Variants of an antibody Fv designed against YfbM

The target was the YfbM protein from Betaproteobacteria, possibly a single domain of it: MSMIGNFLAVPQEELSALFDTPENIGSTLYEKHSDNVVDLDKAWHAIHFVLTGEQYGGAPPLANAVFGEAPIGEEDVGYGPALGTQAESVKQIAEAICAIEENDFRKRIDIPALSEAEIYPSIWDEGPEAADYITDYFKELQSFYKDAAQNNMAVITFIN

The starting binder was an antibody Fv: VH: QVQLVQSGAEVKKPGSSVKVSCKASGYDFTKYNMHWVRQAPGQGLEWIGVIPIAVGMTAYNQKFKGRATITADKSTSTAYMELSSLRSEDTAVYYCARQGTYTGGPPGALDVWGQGTLVTVSS VL: QIQLTQSPSSLSASVGDRVTITCSASSSVYYMYWYQQKPGKAPKAWIYKTSNLASGVPSRFSGSGSGTDYTLTISSLQPEDFATYYCQQNSDFIFTFGGGTKVEIK

Predicted starting complex, target first:
């Protein structure tokens, strides 16, 4: 089984329209914008845990980096609904996530803690390169939010 | 103190849908995951799915994917499970159950259960 | 996904007996969880993360195992221990339960 974390930057107006007409979410993610989706593979849950110390919760802005602020309707796009984050909040996330230096993020990674908290996937102690894997995708997430914030974009997150 | 109270028993016809509610009290609803588990008469426990309340992500037992929908309302501290296209083999007691965390209950276990809701599907 | 096979499906035992229930997973898991259920009642968390007793569980209960093979042991069975016991795993966000082991009075 594979659960992939996906991130898509869209204009704020498009996110607002999706909240008004959520039945369009499937075609938006899988047709209209399919080539623009950034995926973090299976690293999304570990990144969230390292940023917040919690399996799913935590304090904004960092808590919303992986899961977003609010569900877009109820349609299942893989593992539940997609979630949206307003452009103004994206700037706050970008500021917070980009303030974390790569080496400081890497030092936060506690492989035994990931396993104890049952962070997806259940393979964190199977390879010698888990910390590099998580850190490499964290850097991609930083770049994603930096670019989205600079372009005044909203973000859609979904797991499939 | 910590309590999950479910809606009452239901009798349904095949092909219809049922929506069971689960009201939480005595703890911070948003800090825990909520699960749904069913038990057919004389049978074992069967996991339906989960919703981490804080984020609203969901995951389902593949057997129920497409038929089960798990939702939550943070403002009323209430979780819901809807099962559509009911069949006679869906007759069961349906439970909601909270998943314990590092600070509340045995971590990872389903530590608080609702009283159960009997759903009977018959023609 | 991961299937759990409990053995035996039922057993009859006397007060004071040592009882062992096994749970085998179809692939390796990090932790096993155990629940006690009495007739007409919801299950109760009994053992979490393989070997830790939930609050209020008597010390005559123990859990052990790793990989695919796990056990629940009752060192000296008491009248209140007659119930059905379920194992459960939650690898990769997906929960599965064993089929249950009914422990009955002999």
């Amino acid at each position: 089984m594979s659960m992939i974390g996906n991130f898509l930057a869209v204009p704020q107006e498009e996110l607002s329209a999706l909240f008004d007409t959520p039945e369009n979410i499937g075609s938006t993610l899988y047709e209209k914008h399919s080539d623009n989706v950034v995926d973090l593979d299976k690293a999304w849950h570990a990144i969230h845990f390292v940023l917040t110390g919690e399996q799913y919760g935590g304090a904004p802005p960092l808590a919303n980096a992986v899961f977003g602020e609010a569900p877009i309707g109820e349609e299942d796009v893989g593992y539940g609904p997609a979630l949206g984050t307003q452009a103004e909040s994206v700037k706050q996330i970008a500021e917070a996530i980009c303030a974390i230096e790569e080496n400081d993020f890497r030092k936060r990674i506690d492989i035994p803690a990931l396993s104890e908290a049952e962070i997806y996937p259940s393979i964190w102690d199977e390879g010698p390169e888990a910390a590099d894997y998580i850190t490499d995708y964290f850097k991609e997430l930083q770049s994603f939010y930096k670019d989205a914030a600079q372009n005044n974009m909203a973000v859609i997150t979904f797991i499939n | 103190q910590v309590q999950l109270v479910q809606s009452g028993a239901e009798v349904k016809k095949p092909g219809s849908s049922v929506k069971v509610s689960c009201k939480a009290s005595g703890y911070d609803f948003t800090k825990y995951n909520m699960h749904w588990v069913r038990q057919a008469p004389g049978q074992g426990l069967e996991w339906i799915g989960v919703i981490p309340i804080a984020v609203g992500m969901t995951a389902y037992n593949q057997k129920f994917k497409g038929r089960a929908t798990i939702t939550a309302d943070k403002s009323t501290s209430t979780a819901y499970m809807e099962l559509s296209s009911l069949r006679s083999e869906d007759t069961a007691v349906y439970y909601c159950a909270r998943q314990g965390t590092y600070t509340g209950g045995p971590p990872g276990a389903l530590d608080v259960w609702g009283q159960g809701t009997l759903v009977t599907v018959s023609s | 996904q991961i299937q759990l096979t409990q053995s035996p499906s039922s057993l009859s035992a006397s007060v004071g007996d040592r009882v062992t229930i096994t749970c085998s997973a179809s692939s390796s898991v990090y932790y096993m969880y155990w629940y006690q259920q009495k007739p007409g009642k919801a299950p109760k968390a009994w053992i979490y993360k393989t070997s830790n007793l939930a609050s209020g569980v008597p010390s005559r209960f123990s859990g052990s195992g790793s990989g695919t093979d796990y056990t629940l042991t009752i060192s000296s069975l008491q009248p209140e221990d007659f119930a059905t016991y379920y194992c459960q795993q939650n690898s990769d966000f997906i929960f599965t339960f064993g089929g249950g082991t009914k422990v009955e009075i002999k």

The site consisted mostly of loops, which carried M1, M3, Y56, F67, G78 to P81, E118, Y120 to S122, and D125. Helices contributed W44, A63, N64 and S115 to A117, and a strand added I159. All structures and binding outcomes here came from computation, and none was measured.

Binder residues are marked HC (heavy chain) or LC (light chain), and unmarked residues belong to the target. Numbering runs sequentially along each chain. Each variant was built on and compared with the template, the best design up to that point.

HC T58->A together with LC Y30->I was a probable large impairment to predicted binding. HC T58 had only grazed Y79 and G80, whereas LC Y30 had rested against S115, S122 and D125, hydrogen bonding to D125 and the S122 backbone. The variant could not be placed reliably on the target, and neither mutation could be blamed individually.

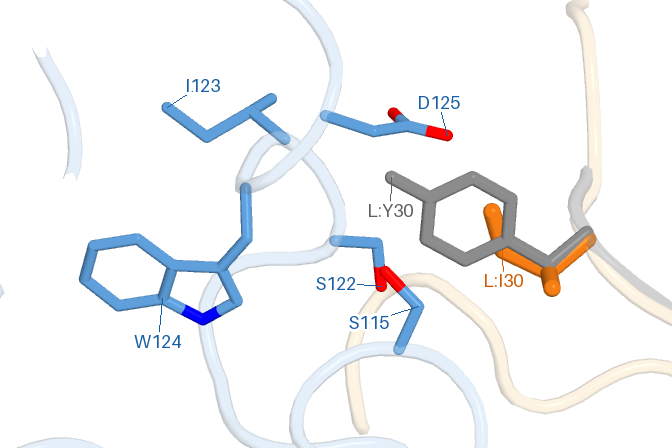
LC Y30->I is overlaid on the template's pose near S115, S122 and D125, with the old side chain gray, the new one orange and target residues blue. Only one of the repeated predictions is pictured each time, with dashes for its possible hydrogen bonds; a bond that most other predictions lack is treated as absent in the text.

The variant with HC V55->I and LC S91->I was about equal to the template in predicted binding. HC I55 lay against Y56 and F67 as the valine had, and LC I91 turned a glancing contact with S122 into a fuller one. The added bulk brought no evident benefit, and neither mutation was kept.

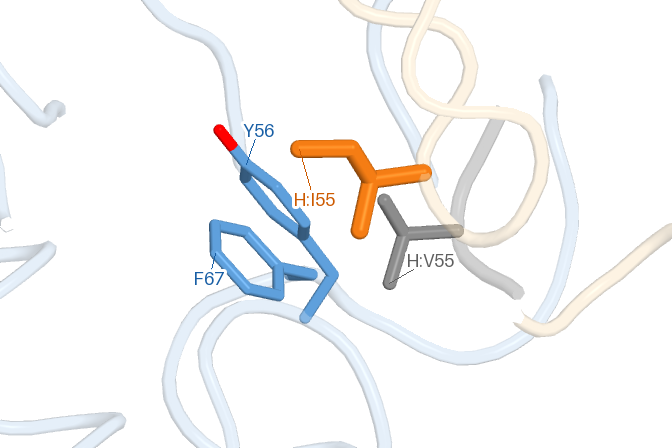
HC V55->I is shown beside target Y56 and F67.

When HC V55->L was examined, modelled binding was greatly diminished. The valine's packing against Y56 and F67 gave way to a complex with no dependable arrangement. Leucine is as large as the tolerated isoleucine but branches one carbon farther from the backbone, which suggested that shape mattered here as well as hydrophobicity. The valine stayed.

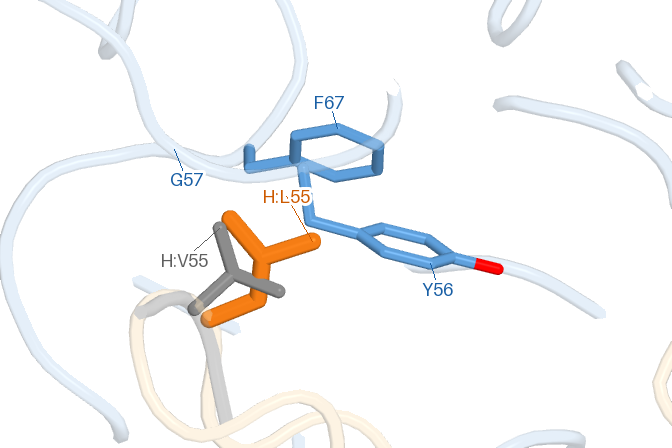
HC V55->L is shown with target Y56, G57 and F67.

With LC Y30->K in place, the binder was predicted to outbind the template. This CDR-L1 position gave up the tyrosine's packing and hydrogen bonds for a salt bridge with D125, while LC D92 gained contact with P121. A positive charge apparently suited the acidic loop residue better than an aromatic ring did. This variant became the template.

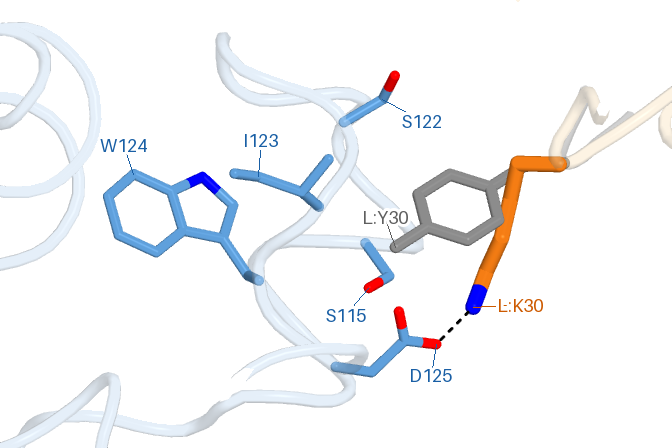
LC Y30->K is shown near target S115, S122 and D125.

For the variant combining HC Y102->W and LC Y33->S, computed affinity was similar to the template's. In CDR-H3, HC Y102 had touched F49, E116 and A117, of which tryptophan retained only A117. Serine lost the hydrogen bond from LC Y33 to E118. HC M57 also parted from W44, and LC K49 lost its bond to the E116 backbone. The contacts did not explain why these losses cost so little. The template was unchanged.

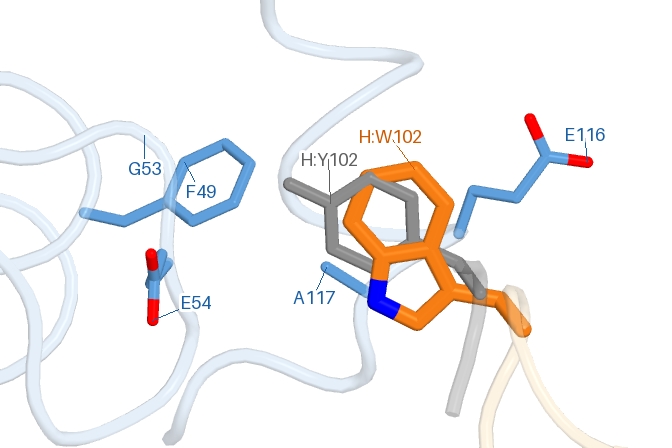
HC Y102->W is shown with target F49, E116 and A117.

As long as LC D92->F was included, the binder was expected to fall far short of the template. The CDR-L3 aspartate had sat against Y120 and P121 and hydrogen bonded to both the backbone and side chain of S122. The variant had no reliable bound structure and was dropped. Phenylalanine's side chain cannot form such bonds, and it may also have crowded the loop.

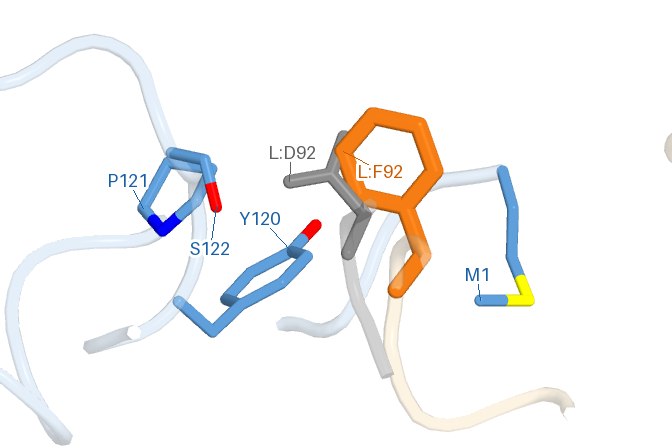
LC D92->F is shown beside target Y120, P121 and S122.

HC A54->R paired with LC S91->A was a probable improvement in predicted binding. In CDR-H2, HC A54 had simply rested on Y56. Arginine, long and rich in hydrogen bond donors, bonded to N64 and the backbones of Y56 and A63. LC position 91 only brushed S122 before and after. The contacts pointed toward the arginine, but no variant separated the two mutations. Both entered the template.

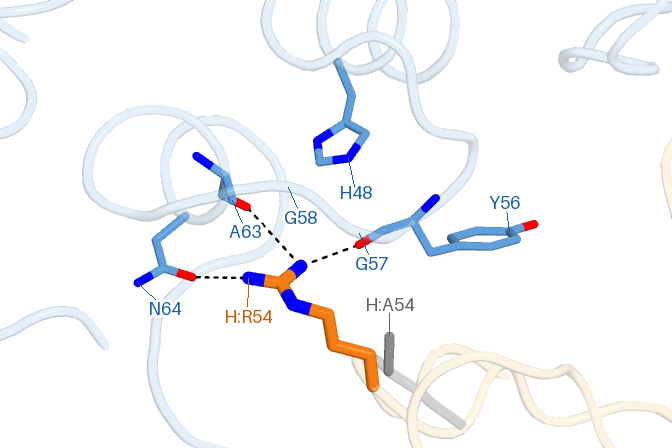
HC A54->R is shown among target Y56, G57, A63 and N64.

The variant with LC K49->Y and LC F93->R was predicted to be a far weaker binder than the template. In CDR-L2, tyrosine kept the hydrogen bond to the E116 backbone but lost lysine's salt bridge to that residue. LC F93 had contacted M3, H45, Y56 and Y120, whereas arginine held only M3. The binder shifted: LC K30 gained a salt bridge with E126, but HC M57 left M3 and HC T58 lost its bonds to the Y79 and G80 backbones. Either removing a charge pair or placing a charge among largely nonpolar residues could have been responsible. Neither mutation was retained.

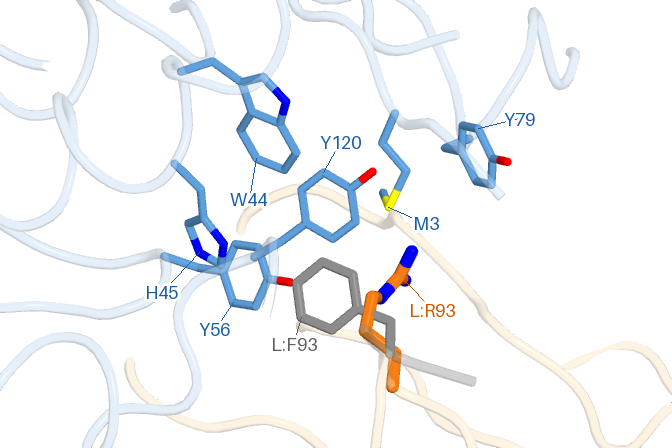
LC F93->R is shown with target M3, H45, Y56 and Y120.

HC V55->G was examined next, and computed binding fell sharply. Glycine offered no side chain to lay against Y56 and F67, and no trustworthy complex emerged. Taken with the isoleucine and leucine variants, this suggested a need for a beta-branched hydrophobic residue, which might both fill the space and steady CDR-H2. The template kept its valine.

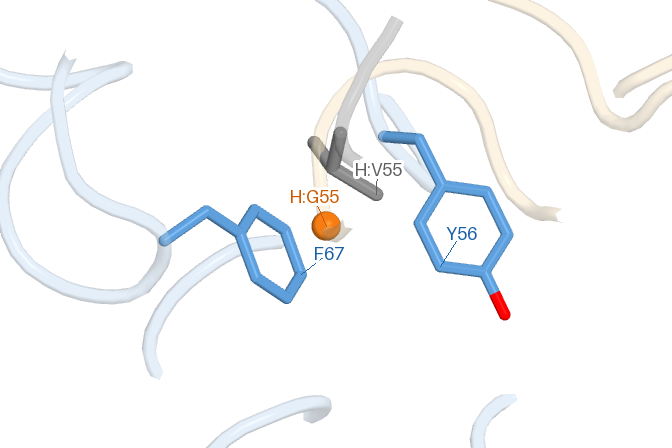
HC V55->G is shown next to target Y56 and F67.

With HC T58->Y in place, the modelled binder appeared to underperform the template by a wide margin. In this template, HC T58 made a backbone-to-backbone hydrogen bond with Y79 and also bonded to the G80 backbone. Such a close approach probably left little room for a ring, although the variant's placement was too uncertain to confirm a clash. It was set aside.

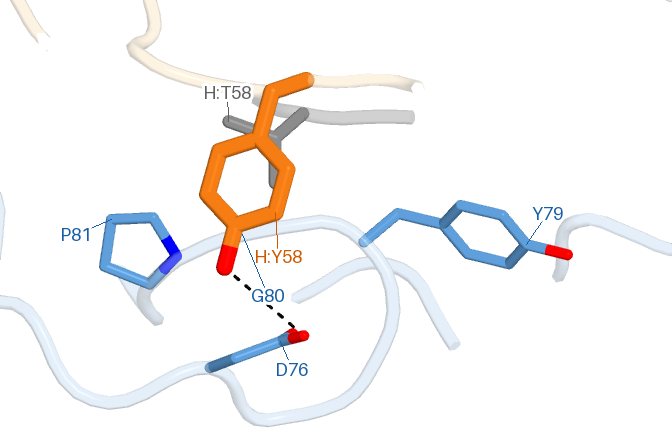
HC T58->Y is shown near target D76, Y79, G80 and P81.

For the variant carrying HC M57->V and HC G108->R, predicted affinity was much lower than the template's. The flexible HC M57 had nestled among M3, W44, Y56, Y79 and I159, while HC G108 in CDR-H3 had just skimmed E118. No convincing binding position was found. Valine may have been too short for the hydrophobic patch, or arginine too large to replace glycine. Both were discarded.

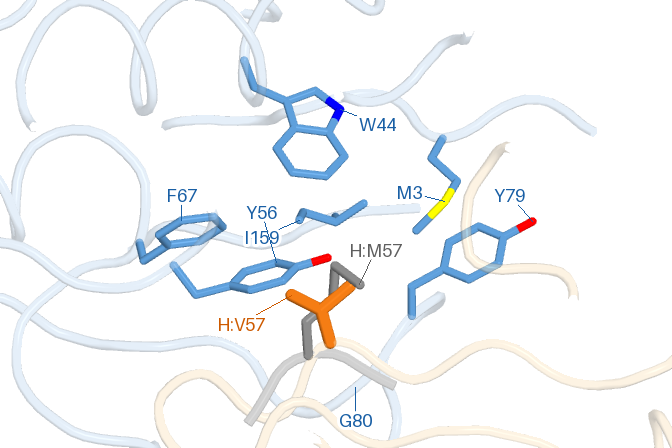
HC M57->V is shown among target M3, W44, Y56, Y79 and I159.

As long as LC F93->I was included, the binder was expected to outbind the template by a large margin. Isoleucine at this CDR-L3 position kept the contacts with M3 and Y120 and gave up H45 and Y56, while HC N33 gained a hydrogen bond to Q55. A smaller nonpolar residue may have let the Fv settle more comfortably, though the contacts alone did not account for the size of the gain. This variant became the template.

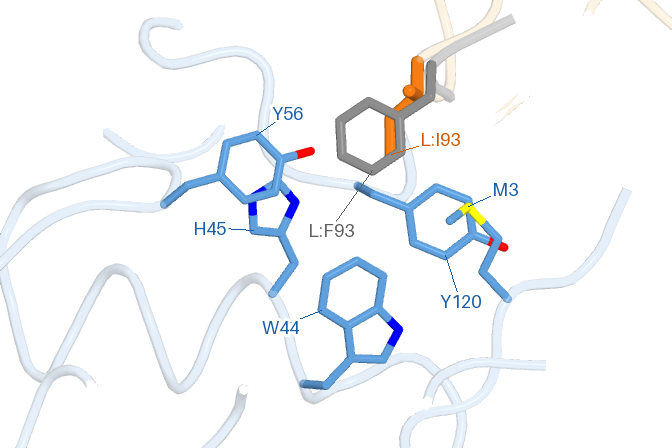
LC F93->I is shown with target M3, H45, Y56 and Y120.

LC Y33->I together with LC N90->H was a probable impairment to modelled binding. Both original residues had hydrogen bonded to E118. Histidine preserved its bond and added packing, but isoleucine made no lasting contact. LC Y31 also lost its packing against E118, and LC K49 its bond to the E116 backbone. Since an earlier variant had tolerated serine at LC position 33, the missing tyrosine bond was unlikely to be the whole explanation. The template stood.

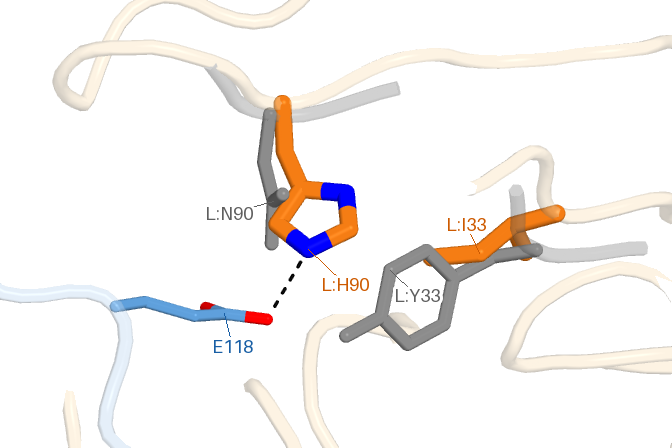
LC N90->H and LC Y33->I are shown around target E118.

The HC Y102->R variant was essentially no different from the template in predicted binding. Tyrosine had leaned on E116 and bonded to its backbone, whereas arginine only grazed G53 and formed no salt bridge. As the tryptophan variant had hinted, this position seemed to contribute little. The mutation was not adopted.

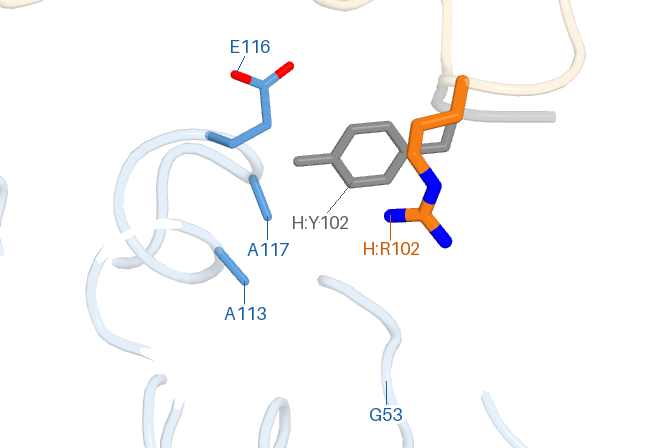
HC Y102->R is shown near target G53, E116 and A117.

The best design overall carried HC A54->R, LC Y30->K, LC S91->A and LC F93->I. Its interface was modelled with confidence, and its predicted binding was far better than that of the starting Fv.

Its sequence was: VH: QVQLVQSGAEVKKPGSSVKVSCKASGYDFTKYNMHWVRQAPGQGLEWIGVIPIRVGMTAYNQKFKGRATITADKSTSTAYMELSSLRSEDTAVYYCARQGTYTGGPPGALDVWGQGTLVTVSS VL: QIQLTQSPSSLSASVGDRVTITCSASSSVKYMYWYQQKPGKAPKAWIYKTSNLASGVPSRFSGSGSGTDYTLTISSLQPEDFATYYCQQNADIIFTFGGGTKVEIK

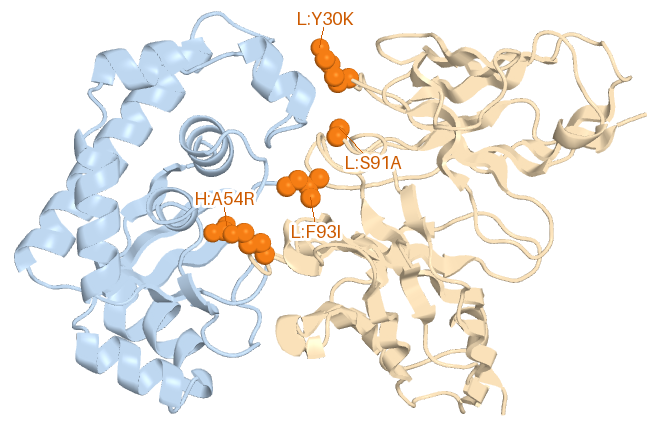
The whole final complex is shown with the target pale blue, the binder pale orange and the side chains that differ from the start as orange spheres.

On the heavy chain, the predictions favored a CDR-H2 fitted closely around target Y56. That meant beta-branched valine or isoleucine at HC 55 against Y56 and F67, and a compact threonine at HC 58 beside the Y79 and G80 backbones. Methionine at HC 57 in the hydrophobic patch and arginine at HC 54 reaching A63 and N64 also appeared favorable, though each was changed only alongside another mutation.

On the light chain, they favored a positive charge at LC 30 facing D125, aspartate at LC 92 bonding to S122, and a medium-sized aliphatic residue at LC 93 against M3 and Y120. Paired mutations gave less direct support for keeping LC K49 and LC N90 as partners for E116 and E118. HC 102 and LC 91 appeared tolerant of change. The clearest choices to avoid were leucine or glycine at HC 55 and bulky aromatic rings at HC 58 or LC 92, where the modelled binder hydrogen bonded directly to the target's backbone.